The target is a thioredoxin-like fold domain-containing protein from Hyphomicrobiales.

Target sequence: MPLLLSLPAFAAELVMYTRNGCPFCLRFEREVAPVYAKTREGKAAPLRRIDLPAGGVRGEGLREPVIATPTFVLVEEGEEVGRITGYLNDDMFWGLLGRLVAVIETPDQVQRSGTQTQ

Starting nanobody, numbered sequentially along its chain: QVQLVESGGGLVRTGGSLRLSCAASGSTSGIIFWKWYRQAPGLQREWIATITRFGFTAYASSVEGRFTGSRENEETVYLYLNNLEPEDTAVYYCEVFDKADEEYYWGQGTQVTVSS

Modelled complex:
């Protein structure tokens, strides 16, 4: 069935700049990463991890250099839309992420009484 | 399963205030964040606020400083709308994500109308 092979390309991704041994990176991986892909935010902006080099990263669509881990950069079509610098706990991450993804979120039809269809 | 009911909307004059409620029922202990959206006639739905399980809040720039979200308890959040303007006229919806169900739930919405 050729219709089953079509997957839409994601226009956005959440880039996590990370480093081996980073304690707050490990905390994110434990607290958020397991459920991230199940959320609307995670489906709109799939997580991609990049090892941050010692000197940081600059240019190439970033609004500001990335010099610390973790740093989460929302990228749409190769350009930074916004970022979350640091990770304290899951509660703050979910709050900040919601603001960040709303910039790019495709409107969904509002469903009554708890319908949850993608 | 979670069911949501928004309430507290109404007609108010410019400069007025309202308090919206979102009340959840069912198995609510898995809710990890609450969101408020609004939809004005002919416009797309707009995110306006997020309130998390332990009370962190974030707001859209269009409402920051005028709207305040708070969590009353595990089942209820409020959205305080202050200094309302005609451009705030919309149906206001709440949404939750439940981690245990890995599902989203929505309310029916509550109408806010701001007259000049």
């Amino acid at each position: 069935m050729p219709l089953l092979l079509s997957l839409p390309a994601f226009a956005a991704e959440l880039v996590m700049y990370t480093r081996n041994g980073c304690p707050f990176c490990l905390r994110f991986e434990r607290e958020v990463a397991p459920v991230y892909a199940k959320t609307r935010e995670g489906k709109a902006a799939p997580l991609r991890r990049i090892d941050l080099p010692a000197g940081g990263v600059r240019g190439e669509g970033l609004r500001e250099p990335v010099i610390a881990t973790p740093t989460f950069v929302l990228v749409e079509e190769g350009e930074e839309v916004g970022r979350i610098t640091g990770y304290l706990n899951d509660d703050m991450f979910w709050g900040l992420l919601g603001r960040l993804v709303a910039v790019i979120e495709t409107p969904d039809q509002v469903q009554r009484s708890g319908t949850q269809t993608q | 399963q979670v069911q949501l009911v928004e309430s507290g909307g109404g007609l108010v004059r410019t400069g007025g205030s309202l308090r919206l409620s979102c009340a959840a029922s069912g198995s609510t202990s898995g809710i990890i964040f609450w969101k408020w959206y609004r939809q004005a006639p002919g416009l797309q739905r707009e995110w306006i606020a997020t309130i998390t399980r332990f009370g962190f809040t974030a707001y859209a720039s269009s409402v920051e400083g005028r709207f305040t979200g708070s969590r009353e308890n595990e089942e209820t959040v409020y959205l305080y709308l202050n200094n309302l303007e005609p451009e705030d006229t919309a149906v206001y919806y709440c949404e939750v994500f439940d981690k245990a169900d890995e599902e989203y739930y929505w309310g029916q919405g509550t109408q806010v109308t701001v007259s000049s």

All structures and binding effects here are model predictions, and experiments might show otherwise.

Problem: What does T52→V/Y105→G do to the starting nanobody?

Solution: It is predicted to impair binding, so the start remains the current lead. In CDR2, valine still touches target D91 but lacks the hydroxyl for threonine's hydrogen bond, and neighbouring R53 loses its backbone bond to D91. These losses may explain the result, though glycine at 105, a position without lasting target contact, could also loosen CDR3.

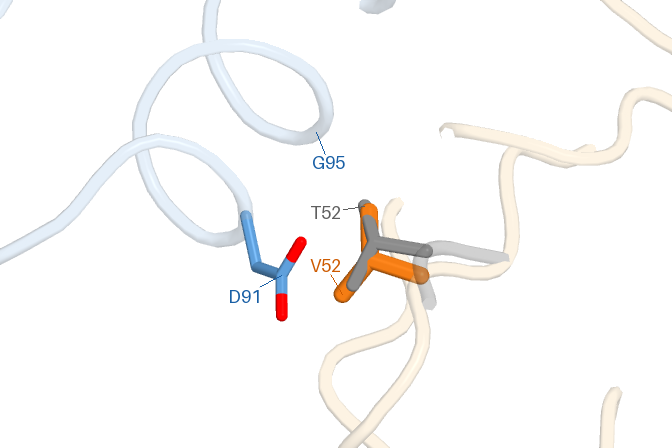
T52→V near target D91 and G95, with the old binder overlaid on the new pose, the old side chain gray, the new orange and target residues blue. In every panel, a dashed line is a polar contact in that particular model; the text follows the consensus of the predictions, so the two can differ.

Problem: How does A58→T in CDR2 compare with the start?

Solution: Predicted affinity is higher, making this the current lead. Alanine only grazes target G95 and R99, whereas threonine packs against G95, L96 and R99 and hydrogen-bonds to the G95 backbone. A small polar side chain seems to suit the helix surface that glycine leaves open. The binder also shifts, bringing framework Y37 against target V110, and W106 against target G114 and T115.

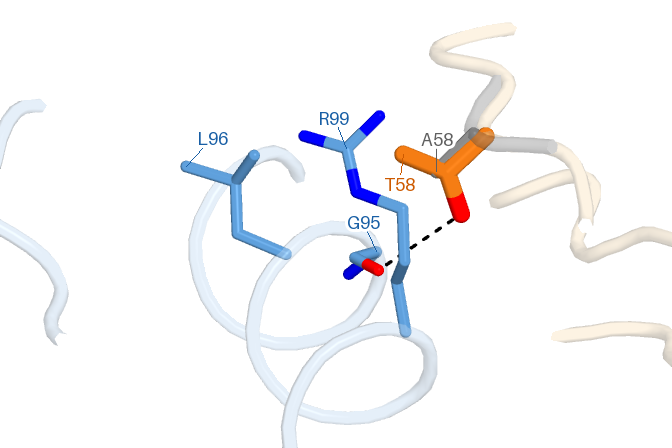
A58→T beside target G95, L96 and R99.

Problem: What follows from adding F54→K/T57→V in CDR2?

Solution: A predicted gain, and both mutations join the current lead. Lysine keeps phenylalanine's packing and backbone hydrogen bond with target D91, while position 57 has no stable contact either way. The contacts do not explain the gain, although a positive charge may suit the target's acidic D90 and D91.

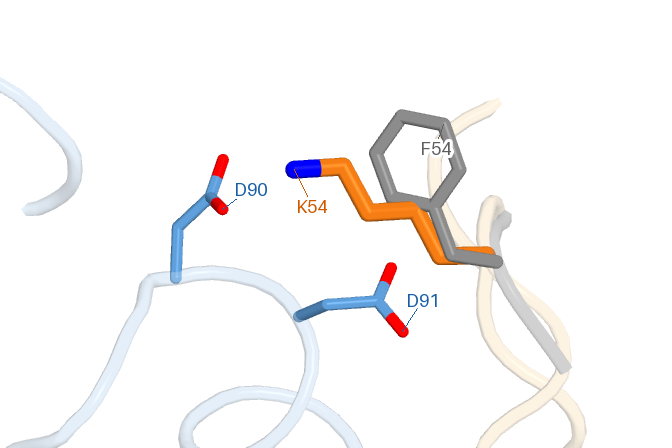
F54→K near target D90 and D91.

Problem: How does R53→H/T58→W in CDR2 fare?

Solution: It is far inferior by the score and is dropped. Histidine keeps the backbone bond to target D91 and adds another hydrogen bond. Tryptophan still meets target G95, L96 and R99 but loses the bond to G95. The pose moves and binder F56 leaves G95 and L96, suggesting that the bulky ring disturbs the fit.

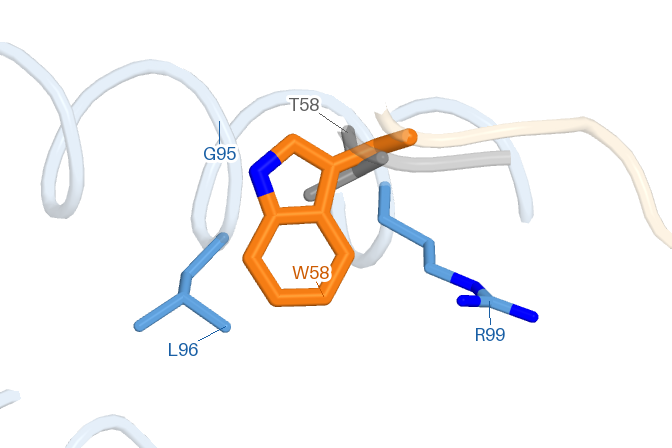
T58→W with target G95, L96 and R99.

Problem: What is the effect of K35→Y/F56→Q?

Solution: A large predicted loss. In the current lead, K35 in CDR1 forms a salt bridge with target E41, and F56 in CDR2 covers target M92, G95 and L96. The design gives up both a charge and a hydrophobic contact surface, but it cannot be placed reliably, so its own contacts are unknown.

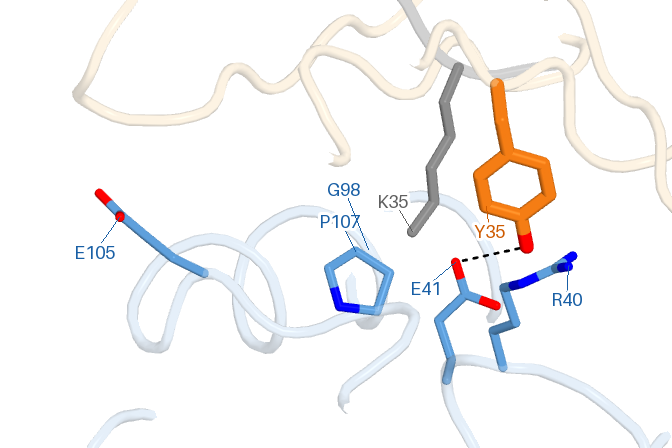
K35→Y near target R40, E41 and E105.

Problem: How does F56→I/E95→V compare with the current lead?

Solution: Predicted affinity is much lower, and no dependable pose emerges. Isoleucine is hydrophobic but lacks the flat ring that lies on the target helix, and valine cannot form the salt bridge from CDR3's E95 to target R40. Either could be responsible.

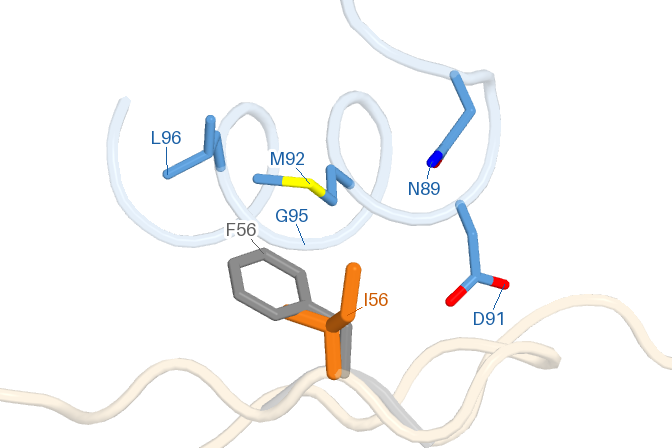
F56→I overlaid on the earlier design's pose, near target M92, G95 and L96.

Problem: What happens with K54→L/F56→Q?

Solution: The pair is predicted to impair binding severely. Leucine preserves the contacts with target D91, but glutamine only brushes D91 and M92, giving up phenylalanine's packing along the helix. The binder shifts, and its T58 leaves target L96. Lost hydrophobic packing is a plausible cause, and a new salt bridge from binder E64 to target R99 does not compensate.

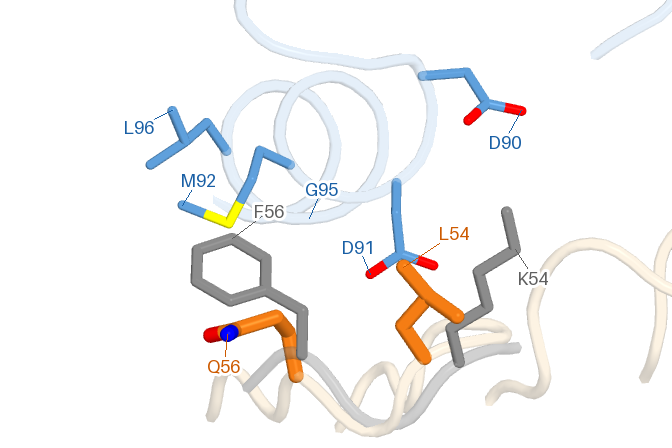
K54→L/F56→Q with target D91, M92, G95 and L96.

Problem: Where does R53→D/T58→W stand?

Solution: It is far inferior by the score. Aspartate keeps the backbone bond to target D91 but puts two negative charges together. Tryptophan again forfeits the hydrogen bond to target G95, and the pose again moves. Repulsion and bulk may both contribute.

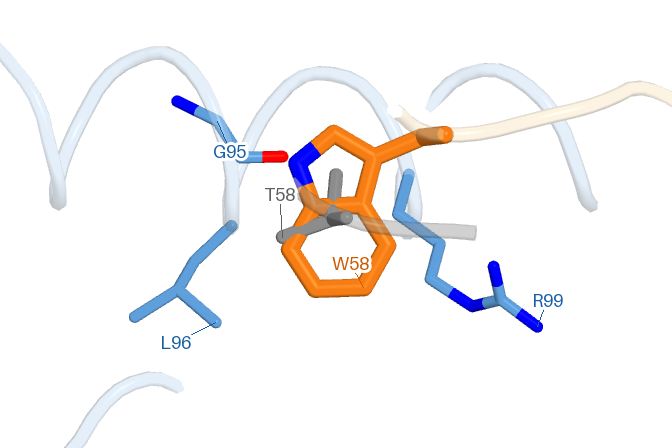
T58→W beside target G95, L96 and R99.

Problem: What does K35→R/Y105→G do?

Solution: It brings a predicted loss. Arginine retains the salt bridge to target E41 and avoids lysine's close approach to the positive target R40, while glycine removes only a glancing contact with target T117. The contacts offer little explanation. Y105→G has now appeared in two inferior designs, though never alone.

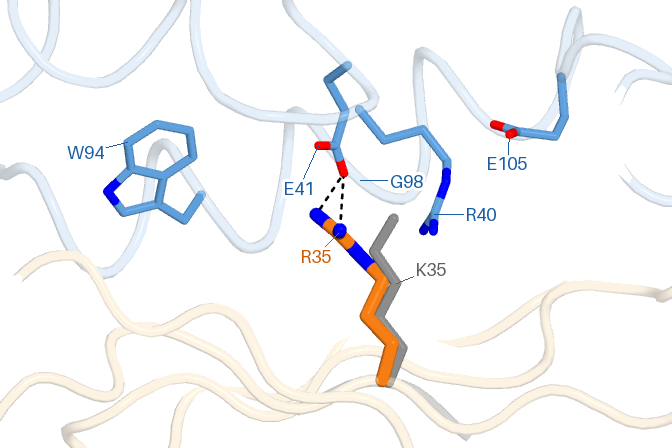
K35→R near target R40, E41 and E105.

Problem: How does I32→S in CDR1 fare?

Solution: Predicted affinity is much lower. Isoleucine rests on target W94, whereas the small, polar serine makes no lasting contact, and binder F97 also loses target V35. This single mutation suggests that hydrophobic cover for the tryptophan ring matters greatly.

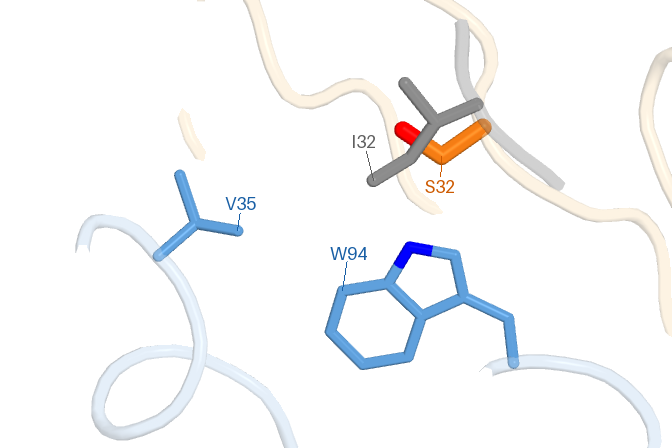
I32→S with target V35 and W94.

Problem: What results from T52→N/Y104→Q?

Solution: A large predicted loss. In the current lead, T52 hydrogen-bonds to target D91 and touches W94, while Y104 in CDR3 lies against target T39 and R40, bonding to E41 and the R40 backbone. The two amides may lack the shapes for these roles, but the new pose is too uncertain to tell.

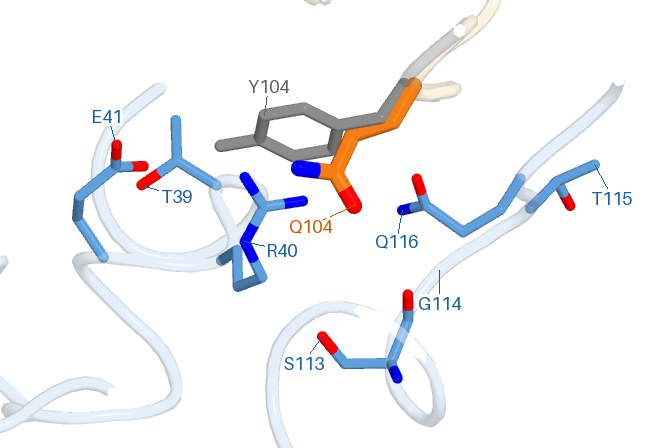
Y104→Q overlaid on the earlier design's pose, near target T39, R40 and E41.

Problem: How does F33→L/F97→Y compare with the current lead?

Solution: It is predicted to impair binding greatly. In CDR1, leucine still reaches target W94, though perhaps less snugly than an aromatic ring. In CDR3, tyrosine keeps target T39 but loses V35 and K38, and binder Y104 comes off T39. This design alone cannot separate the two effects.

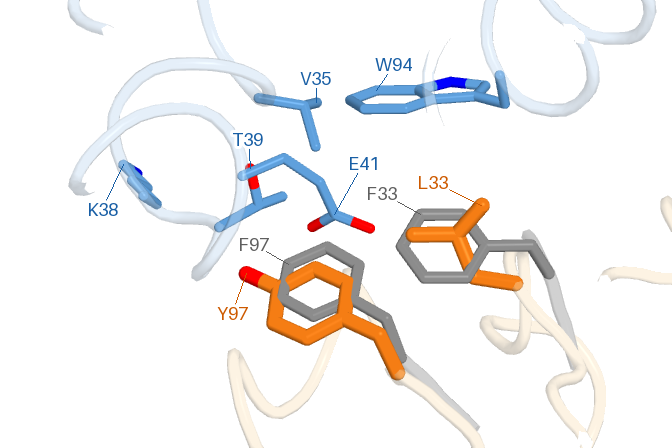
F33→L/F97→Y with target V35, K38, T39 and W94.

Problem: What is the effect of F33→W/Y104→F?

Solution: The design is far inferior by the score. Tryptophan keeps target W94 and adds a hydrogen bond to E41. Phenylalanine still packs against target T39 and R40 but, lacking a hydroxyl, loses both of tyrosine's hydrogen bonds. Those bonds may be important, though extra bulk at 33 could also cost.

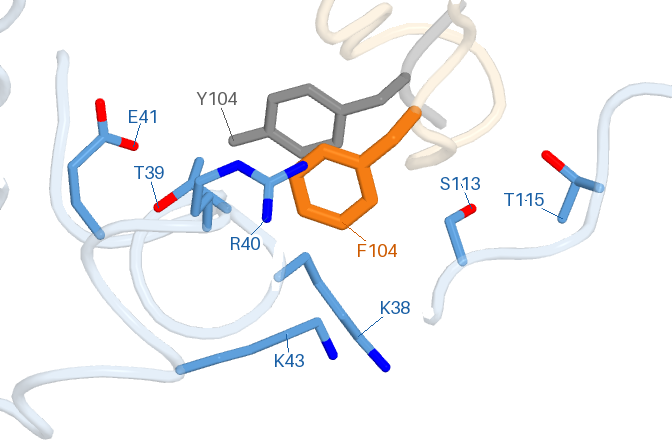
Y104→F near target T39, R40, E41 and K43.

Problem: What happens with F97→Y/K99→T in CDR3?

Solution: The pair is predicted to improve binding and enters the current lead. Tyrosine again keeps only target T39, and position 99 just skims target V35 before and after. Elsewhere, binder K35 gains a salt bridge to target E105 and framework W47 reaches target G98, so the benefit may be indirect. The result also casts suspicion on F33→L in the earlier pairing.

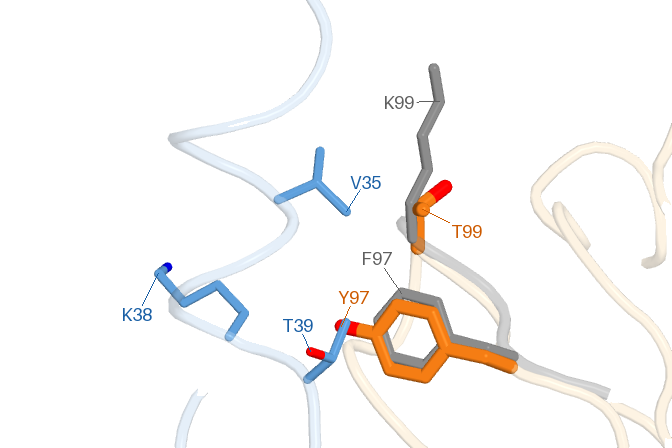
F97→Y/K99→T with target V35, K38 and T39.

Problem: How does F56→L fare?

Solution: Predicted affinity is lower. Leucine holds on to target M92 but not G95 or L96, and binder T58 loses its packing with target L96 and R99. Hydrophobicity alone seems insufficient here, probably because the broad ring spans more of the helix.

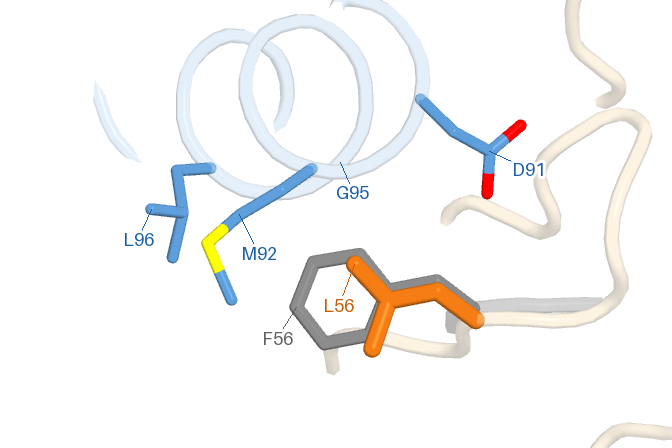
F56→L beside target M92, G95 and L96.

Problem: What does I32→L do?

Solution: Predicted affinity is essentially unchanged, and the current lead keeps isoleucine. Leucine also packs against target W94, although binder T52 loses its contact there. Set beside the serine result, this suggests that hydrophobic bulk matters more than exact branching.

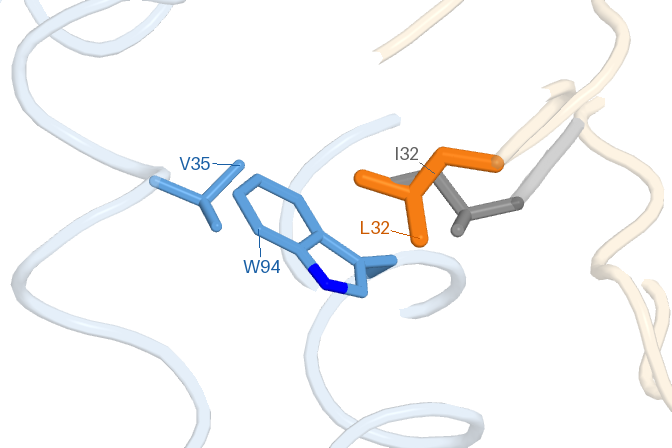
I32→L with target V35 and W94.

Problem: Where does R53→Y/Y104→F stand?

Solution: It shows a large predicted loss, with no trustworthy pose. Tyrosine could in principle keep the backbone bond from 53 to target D91, but phenylalanine lacks the hydroxyl for bonding to target R40 and E41. Both designs containing Y104→F fare badly, though neither isolates it.

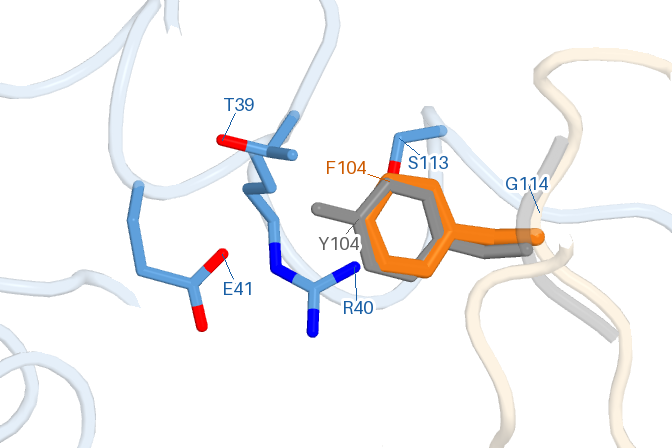
Y104→F near target T39, R40 and E41.

Problem: What results from R53→F/E103→R?

Solution: It is inferior by the score and is not kept. Phenylalanine preserves the backbone bond to target D91, while arginine in CDR3 loses glutamate's faint contacts with target S113, G114 and T115. Such small contact changes do not clearly explain the loss.

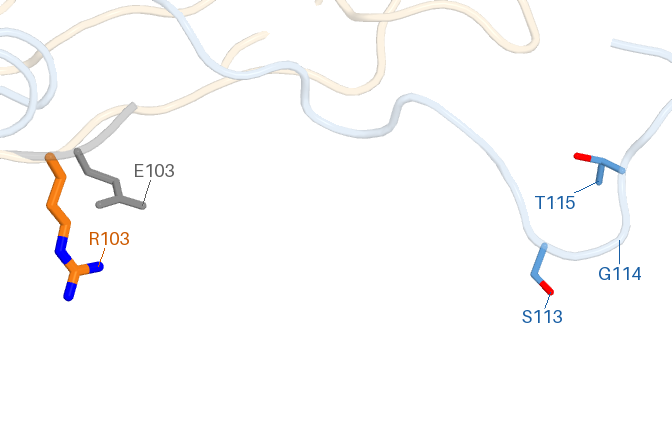
E103→R near target S113, G114 and T115.

The best design overall carries F54→K/T57→V/A58→T/F97→Y/K99→T. Its predicted affinity is far higher than the start's, and its interface is modelled with confidence.

Final sequence: QVQLVESGGGLVRTGGSLRLSCAASGSTSGIIFWKWYRQAPGLQREWIATITRKGFVTYASSVEGRFTGSRENEETVYLYLNNLEPEDTAVYYCEVYDTADEEYYWGQGTQVTVSS

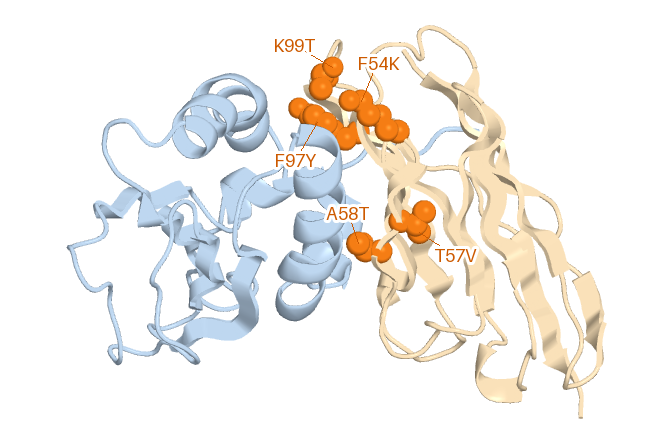
The final complex, with the target pale blue, the binder pale orange and side chains that differ from the start as orange spheres.

Along the target's D91–R99 helix, the predictions favor a binder with isoleucine or leucine at 32 and phenylalanine at 33 against target W94, phenylalanine at 56 across target M92, G95 and L96, and threonines at 52 and 58 for hydrogen bonds to target D91 and G95. Around target R40 and E41, they favor keeping the binder's complementary charges, E95 and K35, and the ring and hydroxyl of Y104. Binder K54/V57 and Y97/T99 are supported only as pairs.

Single mutations argue against a small polar residue at 32 and leucine at 56. Paired mutations argue, less directly, against tryptophan at 58, glycine at 105, replacing F33 or R53, and removing the hydroxyl at 52 or 104.